Target, the NADAR domain-containing protein from Microbulbifer: MRETEEFYFFWKHQFGQWTLRDMIDPDGIVYNCCEQYMMYKKALLFGDKYTAKNIMEESEPSIQQKLGREVSGYNSELWNMHKFGIVWYGNYLKFTQHADLGERLIETGQKTIAEASPYDLVWGVGYAADTKEILNPNMWRGKNLLGQVLMSVRSAISKN

Starting nanobody (both chains are numbered sequentially): QVQLQESGGGLVQAGGSLRLSCAASAALSGIRAMGWYRQAPGKERAAAAAAFSSGGTYAADSVKGRFTISRDNAKNTVYLQMNSLKPEDTAVYYCAAILRSEFRRRYWGQGTQVTVSS

The two are predicted to dock like this:
């Protein structure tokens, strides 16, 4: 983790998708992390009920991710249309159901939250936290969609 | 391999309070998640409130600020304090638990009726 006056950078931190924190949706389904939620909803989006069941039976986030890559009927255009909202709601469950995490998210104030992933160019920025390039958003290689999700969730839970 | 026994239901006037109890036959340290589902007449069973061994809690939007879930580890019991009750809270309330040893299996209590008169 690296924090400046303008930025909050995280990697494999409590803000990550693989943090094991139980959460429950309004339908009563219990998930063990945001990754499980995301991959389950991906499988359902494409009608792959077999993979959806296997994801919910798997406790390890790395295996949940692998199962999500194997979802049959995958269409990247449809996934790209829905992935932000799906990840947003999973994180909303996480940060509203765990007060310590919600408080830490609010404590980031108005800072830009960014996932300092050297590898993930969709959800992260493409640089490790200890690089000089990460301090300049014009140098970022990734879209930082997870950081954008977290900032949006922060705004939602700060309103009353 | 866990038995759940609810108590504390009944008839109450709108605006009133009830406290539901769910006693588990096993130590709460062995329970990953425990909570309350409710089934109103003509509706499907839905989660009302839950507590996780990780310390997190859930309350459905319709009951936020009115229902509070808590745990008493010494008595192996989870409580649902229901305040400011409304007629739409009328339902059968079921205690449910997921054991740490059984990742997906959910155990159910018998249910307790809560009726809120206007």
């Amino acid at each position: 983790m690296r924090e400046t006056e303008e930025f909050y950078f995280f990697w494999k931190h409590q803000f990550g998708q693989w943090t094991l924190r139980d959460m429950i949706d309004p339908d009563g389904i219990v998930y063990n992390c945001c990754e499980q939620y995301m991959m389950y909803k991906k499988a359902l989006l494409f009608g792959d009920k077999y993979t959806a069941k296997n994801i919910m039976e798997e406790s390890e986030p790395s295996i949940q991710q692998k199962l999500g890559r194997e979802v049959s009927g995958y269409n990247s255009e449809l996934w790209n249309m829905h992935k932000f909202g799906i990840v947003w709601y999973g994180n909303y469950l996480k940060f509203t159901q765990h007060a310590d995490l919600g408080e830490r998210l609010i404590e980031t104030g108005q800072k830009t939250i960014a996932e300092a992933s050297p590898y993930d160019l969709v959800w992260g920025v493409g640089y490790a936290a200890d690089t000089k390039e990460i301090l300049n958003p014009n140098m970022w290689r990734g879209k930082n969609l997870l950081g954008q999700v977290l900032m949006s969730v922060r705004s939602a839970i700060s309103k009353n | 391999q866990v038995q759940l026994q609810e108590s504390g239901g009944g008839l109450v006037q709108a605006g009133g309070s009830l406290r539901l109890s769910c006693a588990a036959s096993a130590a709460l340290s062995g329970i990953r998640a425990m909570g309350w589902y409710r089934q109103a007449p003509g509706k499907e069973r839905a989660a009302a409130a839950a507590a996780f061994s990780s310390g997190g809690t859930y309350a459905a939007d319709s009951v936020k600020g009115r229902f509070t879930i808590s745990r008493d580890n010494a008595k192996n019991t989870v409580y649902l304090q229901m305040n400011s009750l409304k007629p739409e809270d009328t339902a059968v309330y079921y205690c449910a638990a997921i054991l740490r040893s059984e990742f997906r299996r959910r155990y159910w209590g018998q249910g307790t009726q809560v009726t809120v008169s206007s």

All structures, and all gains or losses in binding, are computed rather than measured.

## Variant 1: F103Y

Problem: The binder's Phe103, in CDR3, lies against target Asn32 and the stretch from Met56 to Ser59. What does adding a hydroxyl with F103Y do?

Solution: Predicted binding is essentially unchanged, so the starting design remains the reference. Tyr103 hydrogen-bonds to Asn32 and keeps Met56 and Glu57, but leaves Glu58 and Ser59. Gain and loss may cancel.

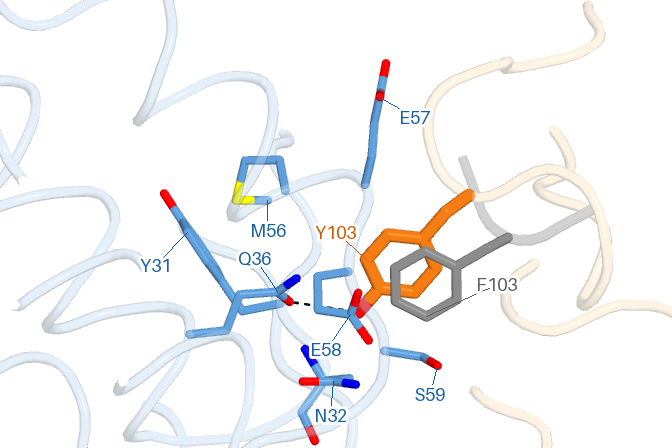
F103Y, with the old side chain gray, the new one orange, and target residues including Asn32 and Glu57 blue. Only one of the repeated predictions is pictured each time, with dashes for its possible hydrogen bonds; the text follows the consensus of the predictions, so the two can differ.

## Variant 2: F52H

Problem: Phe52 in CDR2 covers target Asp22, Met23 and Ile24. How does the smaller, more polar ring of F52H fare?

Solution: Computed binding goes down sharply. The variant cannot be placed reliably on the target, so its contacts are unknown, but the patch probably prefers a hydrophobic ring.

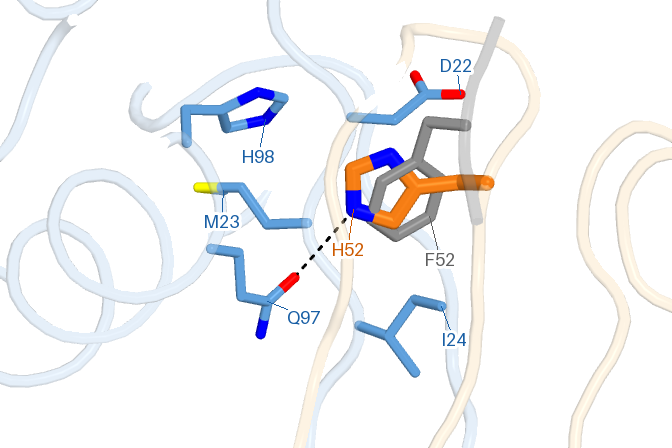
F52H beside target Asp22, Met23 and Ile24.

## Variant 3: S54R

Problem: Ser54 in CDR2 only grazes target Arg21, Asp22 and His98. What happens when S54R adds a long, positive side chain?

Solution: The predicted effect is about neutral, and serine stays. Arg54 merely brushes target Leu20, apparently trading one marginal contact for another.

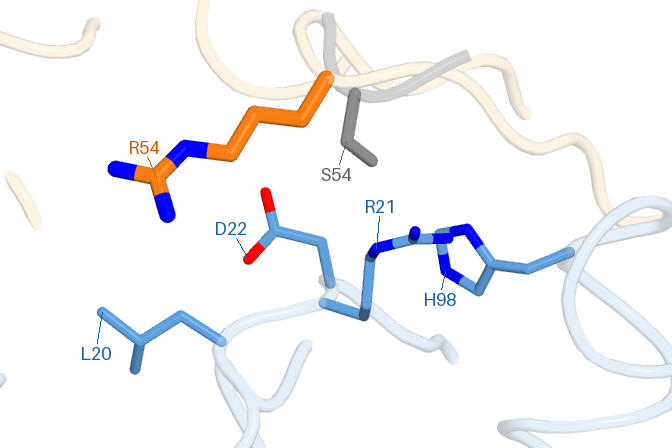
S54R near target Leu20, Arg21, Asp22 and His98.

## Variant 4: R32N

Problem: Arg32 in CDR1 rests against target Asp22 and forms a salt bridge with it. What follows from the short, neutral amide of R32N?

Solution: The variant is expected to be a far weaker binder. No dependable model of the complex emerges, though losing the salt bridge is a likely cause.

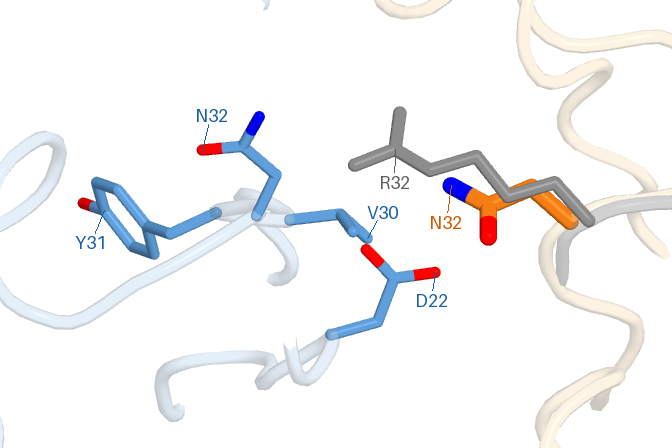
R32N overlaid on the reference pose, near target Asp22 and Val30.

## Variant 5: R32F

Problem: R32F offers target Asp22 an aromatic ring in place of the same arginine. How does the complex respond?

Solution: The substitution is predicted to destabilize it severely. The binding geometry is uncertain, but an uncharged ring is presumably a poor partner for a carboxylate.

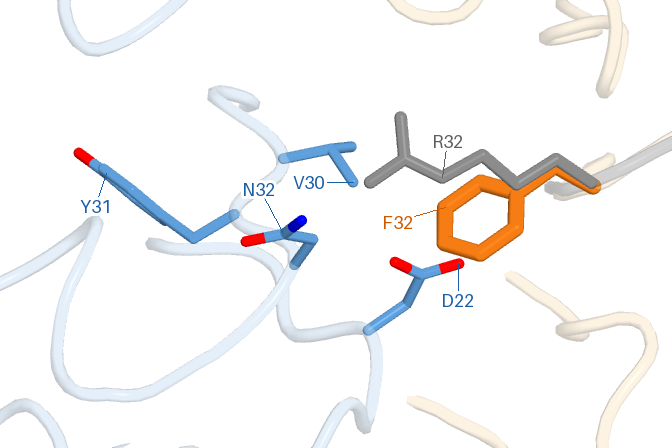
R32F superimposed on the reference pose, with target Asp22 and Val30.

## Variant 6: R32K

Problem: R32K changes the shape of the binder residue paired with target Asp22 while keeping its charge. What is the result?

Solution: Predicted binding is greatly reduced, and no trustworthy pose is found. Charge alone seems insufficient: arginine's reach and its flat guanidinium group, able to donate paired hydrogen bonds, may both matter.

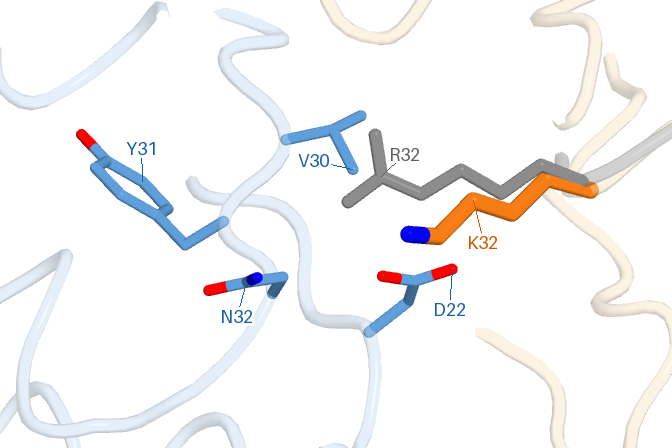
R32K laid onto the reference pose, by target Asp22 and Val30.

## Variant 7: S54D

Problem: S54D puts a carboxylate where the binder's Ser54 skims target Arg21, Asp22 and His98. Which way does predicted binding move?

Solution: Computed binding goes up, and this variant becomes the reference. Asp54 settles against Arg21 and hydrogen-bonds to the backbone of Asp22. These gains appear to outweigh repulsion from Asp22's nearby negative charge.

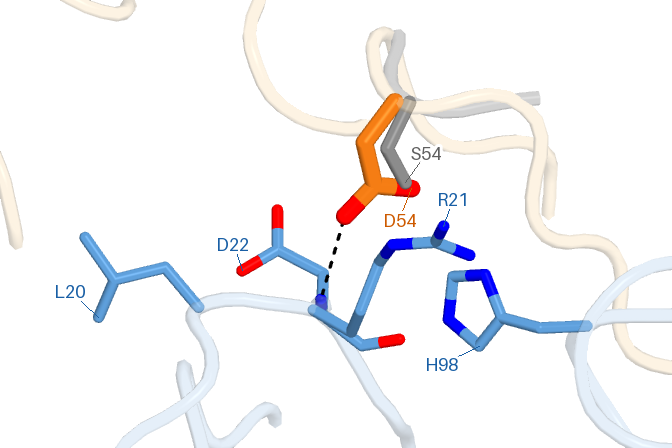
S54D beside target Arg21, Asp22 and His98.

## Variant 8: Y58S

Problem: Tyr58 in CDR2 leans on target Ile24 and Gln97. With Asp54 now in place, what does Y58S, a hydroxyl without the ring, do?

Solution: The predicted effect is strongly negative. Ser58 still touches Gln97 and gains a hydrogen bond to it, but loses Ile24. Covering that hydrophobic side chain seems worth more than the new bond.

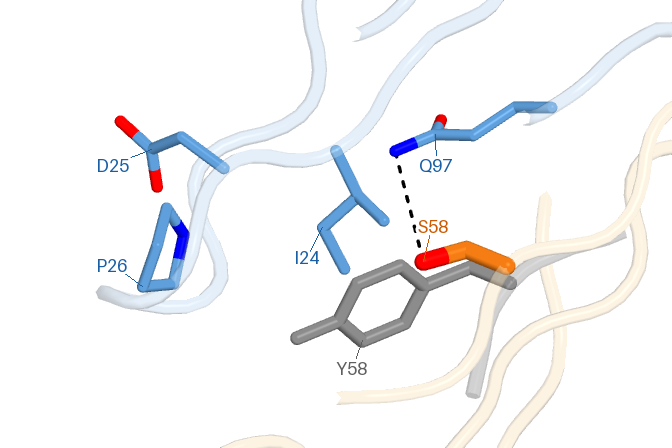
Y58S with target Ile24 and Gln97.

## Variant 9: R32W

Problem: R32W puts a bulky indole where the binder's Arg32 pairs with target Asp22. How does it compare?

Solution: Computed binding falls steeply, leaving no reliable pose. Tryptophan can donate a hydrogen bond but has no charge, so the result again suggests a specific need for arginine.

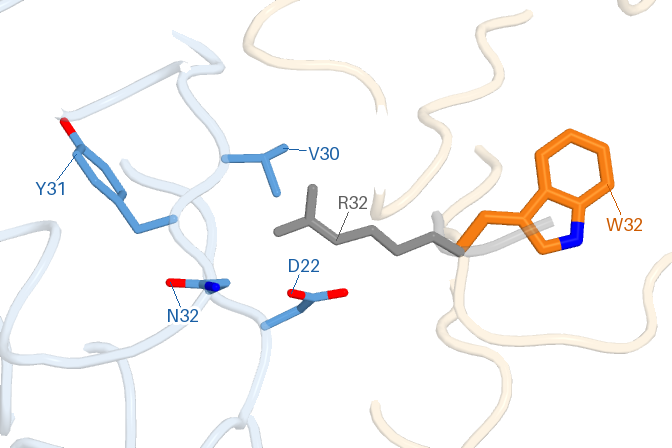
R32W overlaid on the reference pose, near target Asp22 and Val30.

## Variant 10: R104K

Problem: Arg104 in CDR3 touches target Glu57. What comes of R104K, another exchange of arginine for lysine?

Solution: Predicted binding holds roughly steady, and the reference stands. Lys104 keeps the Glu57 contact. Neither side chain forms a modelled salt bridge there, which may explain the tolerance.

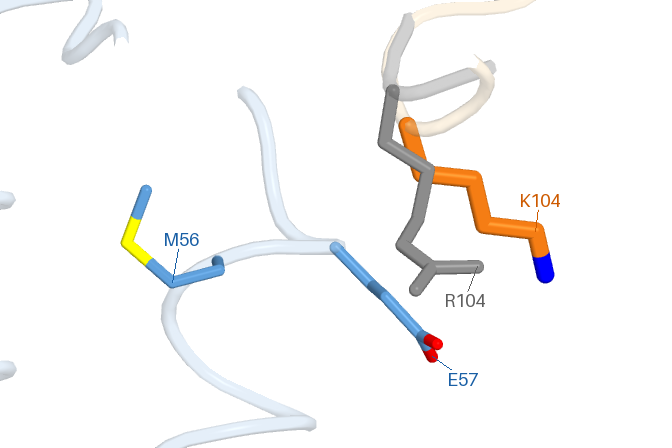
R104K next to target Met56 and Glu57.

## Variant 11: F52N

Problem: In the current reference, the binder's Phe52 contacts target Asp22, Met23, Ile24 and Val30. What does the small amide of F52N change?

Solution: A much weaker binder is expected. Asn52 hydrogen-bonds to the Asp22 backbone and retains Ile24, but gives up Met23 and Val30. Elsewhere, binder Arg32 reaches Val30, while Asp54 loses target Arg21 and Phe103 loses target Asn32 and Glu58. The ring may therefore help seat the wider interface.

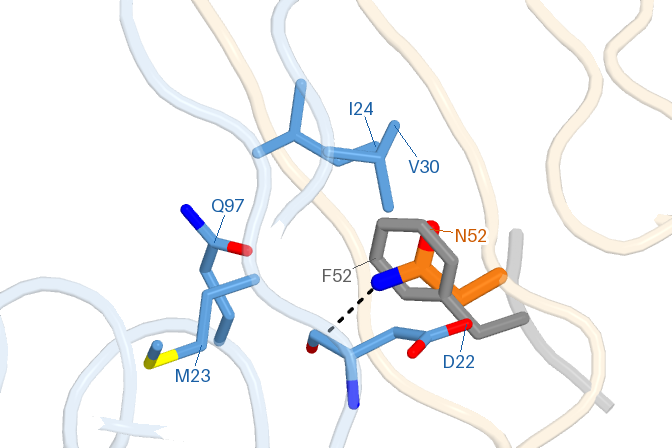
F52N among target Asp22, Met23, Ile24 and Val30.

## Variant 12: F103W

Problem: The binder's Phe103 now meets target Asn32, Glu57, Glu58 and Ser59. What if F103W enlarges the ring?

Solution: This is predicted to destabilize the complex. Trp103 contacts target Gln36 and Met56 instead, suggesting that the indole does not fit where the phenyl ring sits.

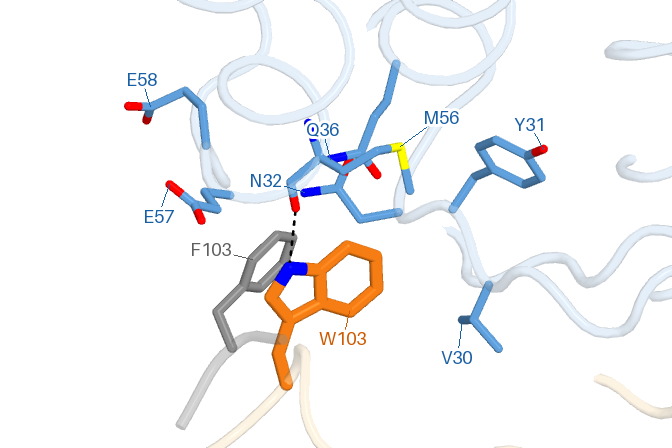
F103W with target Asn32, Gln36, Met56 and Glu57.

## Variant 13: Y58Q

Problem: Y58Q replaces the binder's tyrosine over target Ile24 and Gln97 with a flexible amide. How does this variant do?

Solution: Predicted binding is reduced by a wide margin. Its placement is too uncertain to assign contacts, but as with serine, the missing ring is the likely reason.

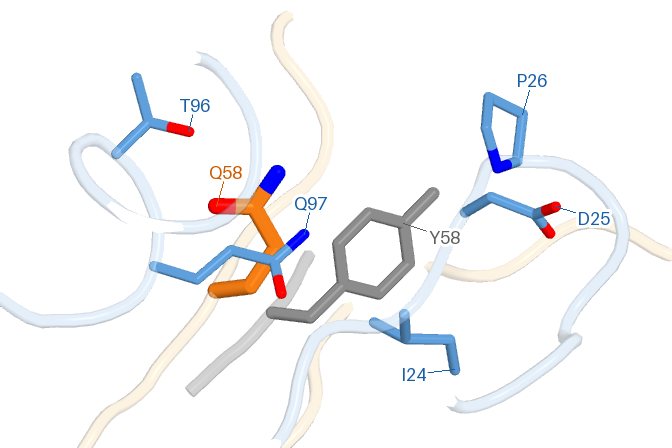
Y58Q near target Ile24, Thr96 and Gln97.

## Variant 14: D54Y

Problem: The binder's Asp54 touches target Arg21 and hydrogen-bonds to the Asp22 backbone, close to a like charge. What is the effect of the large, neutral ring of D54Y?

Solution: Computed binding drops far below the reference. Tyr54 still meets Arg21 and removes the repulsion, but the backbone bond is gone. That loss, perhaps with the added bulk, probably dominates.

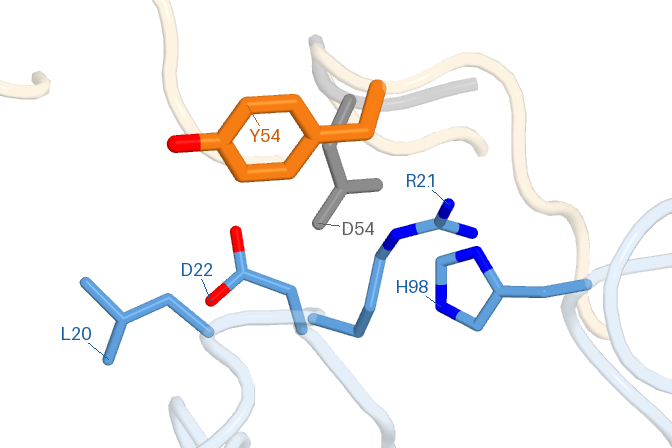
D54Y beside target Arg21 and Asp22.

## Variant 15: R104T

Problem: R104T swaps the binder's long, positive side chain against target Glu57 for a short, neutral one. What happens?

Solution: Predicted binding is improved, making this variant the new reference. Thr104 touches Glu57 just as arginine and lysine do, so the contacts do not explain the gain. A less flexible side chain may cost less to immobilize.

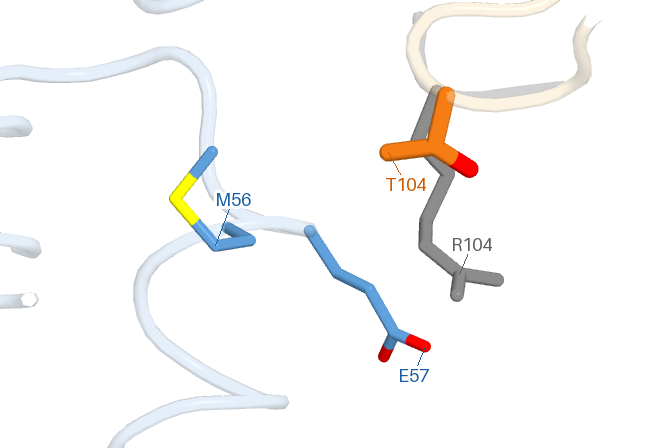
R104T next to target Met56 and Glu57.

## Variant 16: F52L

Problem: The binder's Phe52 spans target Asp22, Met23, Ile24 and Val30. How does F52L, hydrophobic but not aromatic, perform?

Solution: The predicted effect is negative, although Leu52 reaches the same residues. Around it, binder Arg32 and Asp54 gain contact with target Val30 and Asp22 respectively, and binder Arg106 hydrogen-bonds to the target's Asp27 backbone. However, binder Tyr37 loses its hydrogen bond to target Gly28, and binder Ala50 and Asp54 part from target Ile24 and Arg21. Leucine's shape seems to seat the nanobody less well.

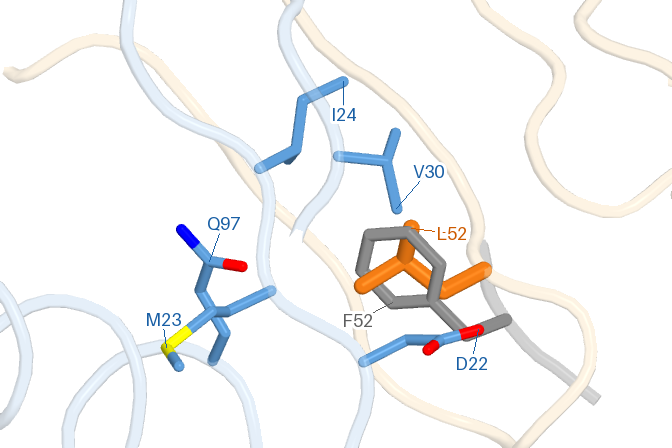
F52L among target Asp22, Met23, Ile24 and Val30.

## What the predictions favor

The best design carries S54D and R104T. Its interface is modelled with confidence, and it is expected to be a far stronger binder than the starting nanobody.

Final sequence: QVQLQESGGGLVQAGGSLRLSCAASAALSGIRAMGWYRQAPGKERAAAAAAFSDGGTYAADSVKGRFTISRDNAKNTVYLQMNSLKPEDTAVYYCAAILRSEFTRRYWGQGTQVTVSS

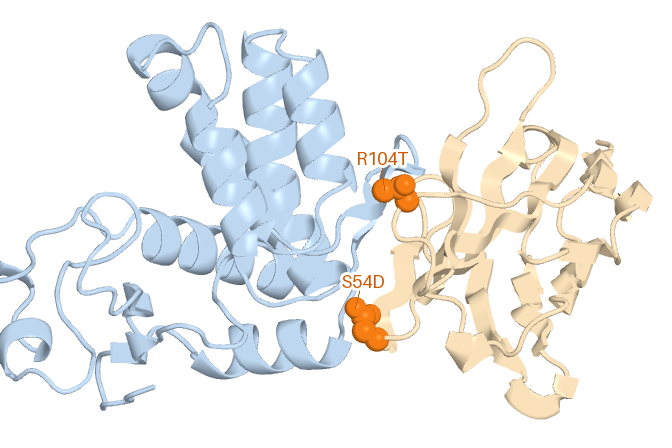
The final complex, with the target pale blue, the binder pale orange, and the S54D and R104T side chains as orange spheres.

The predictions favor a binder anchored on the target's Asp22 to Ile24 stretch: arginine at position 32 for the salt bridge, phenylalanine at 52 over Met23, Ile24 and Val30, and tyrosine at 58 across Ile24 and Gln97. Hydrogen bonds to the target backbone, from binder Tyr37 and Arg106 to Gly28 and from binder Thr57 to Gln97, accompany these anchors, though no variant tests them directly.

Among the residues tried, binder position 54 does best with aspartate, which bonds to the target backbone beside Arg21, and position 104 with threonine, despite the neighboring target Glu57. Position 103 accepts phenylalanine or tyrosine. The predictions argue against replacing Arg32, even with lysine, against smaller or more polar residues at 52 and 58, and against tyrosine at 54 or tryptophan at 103.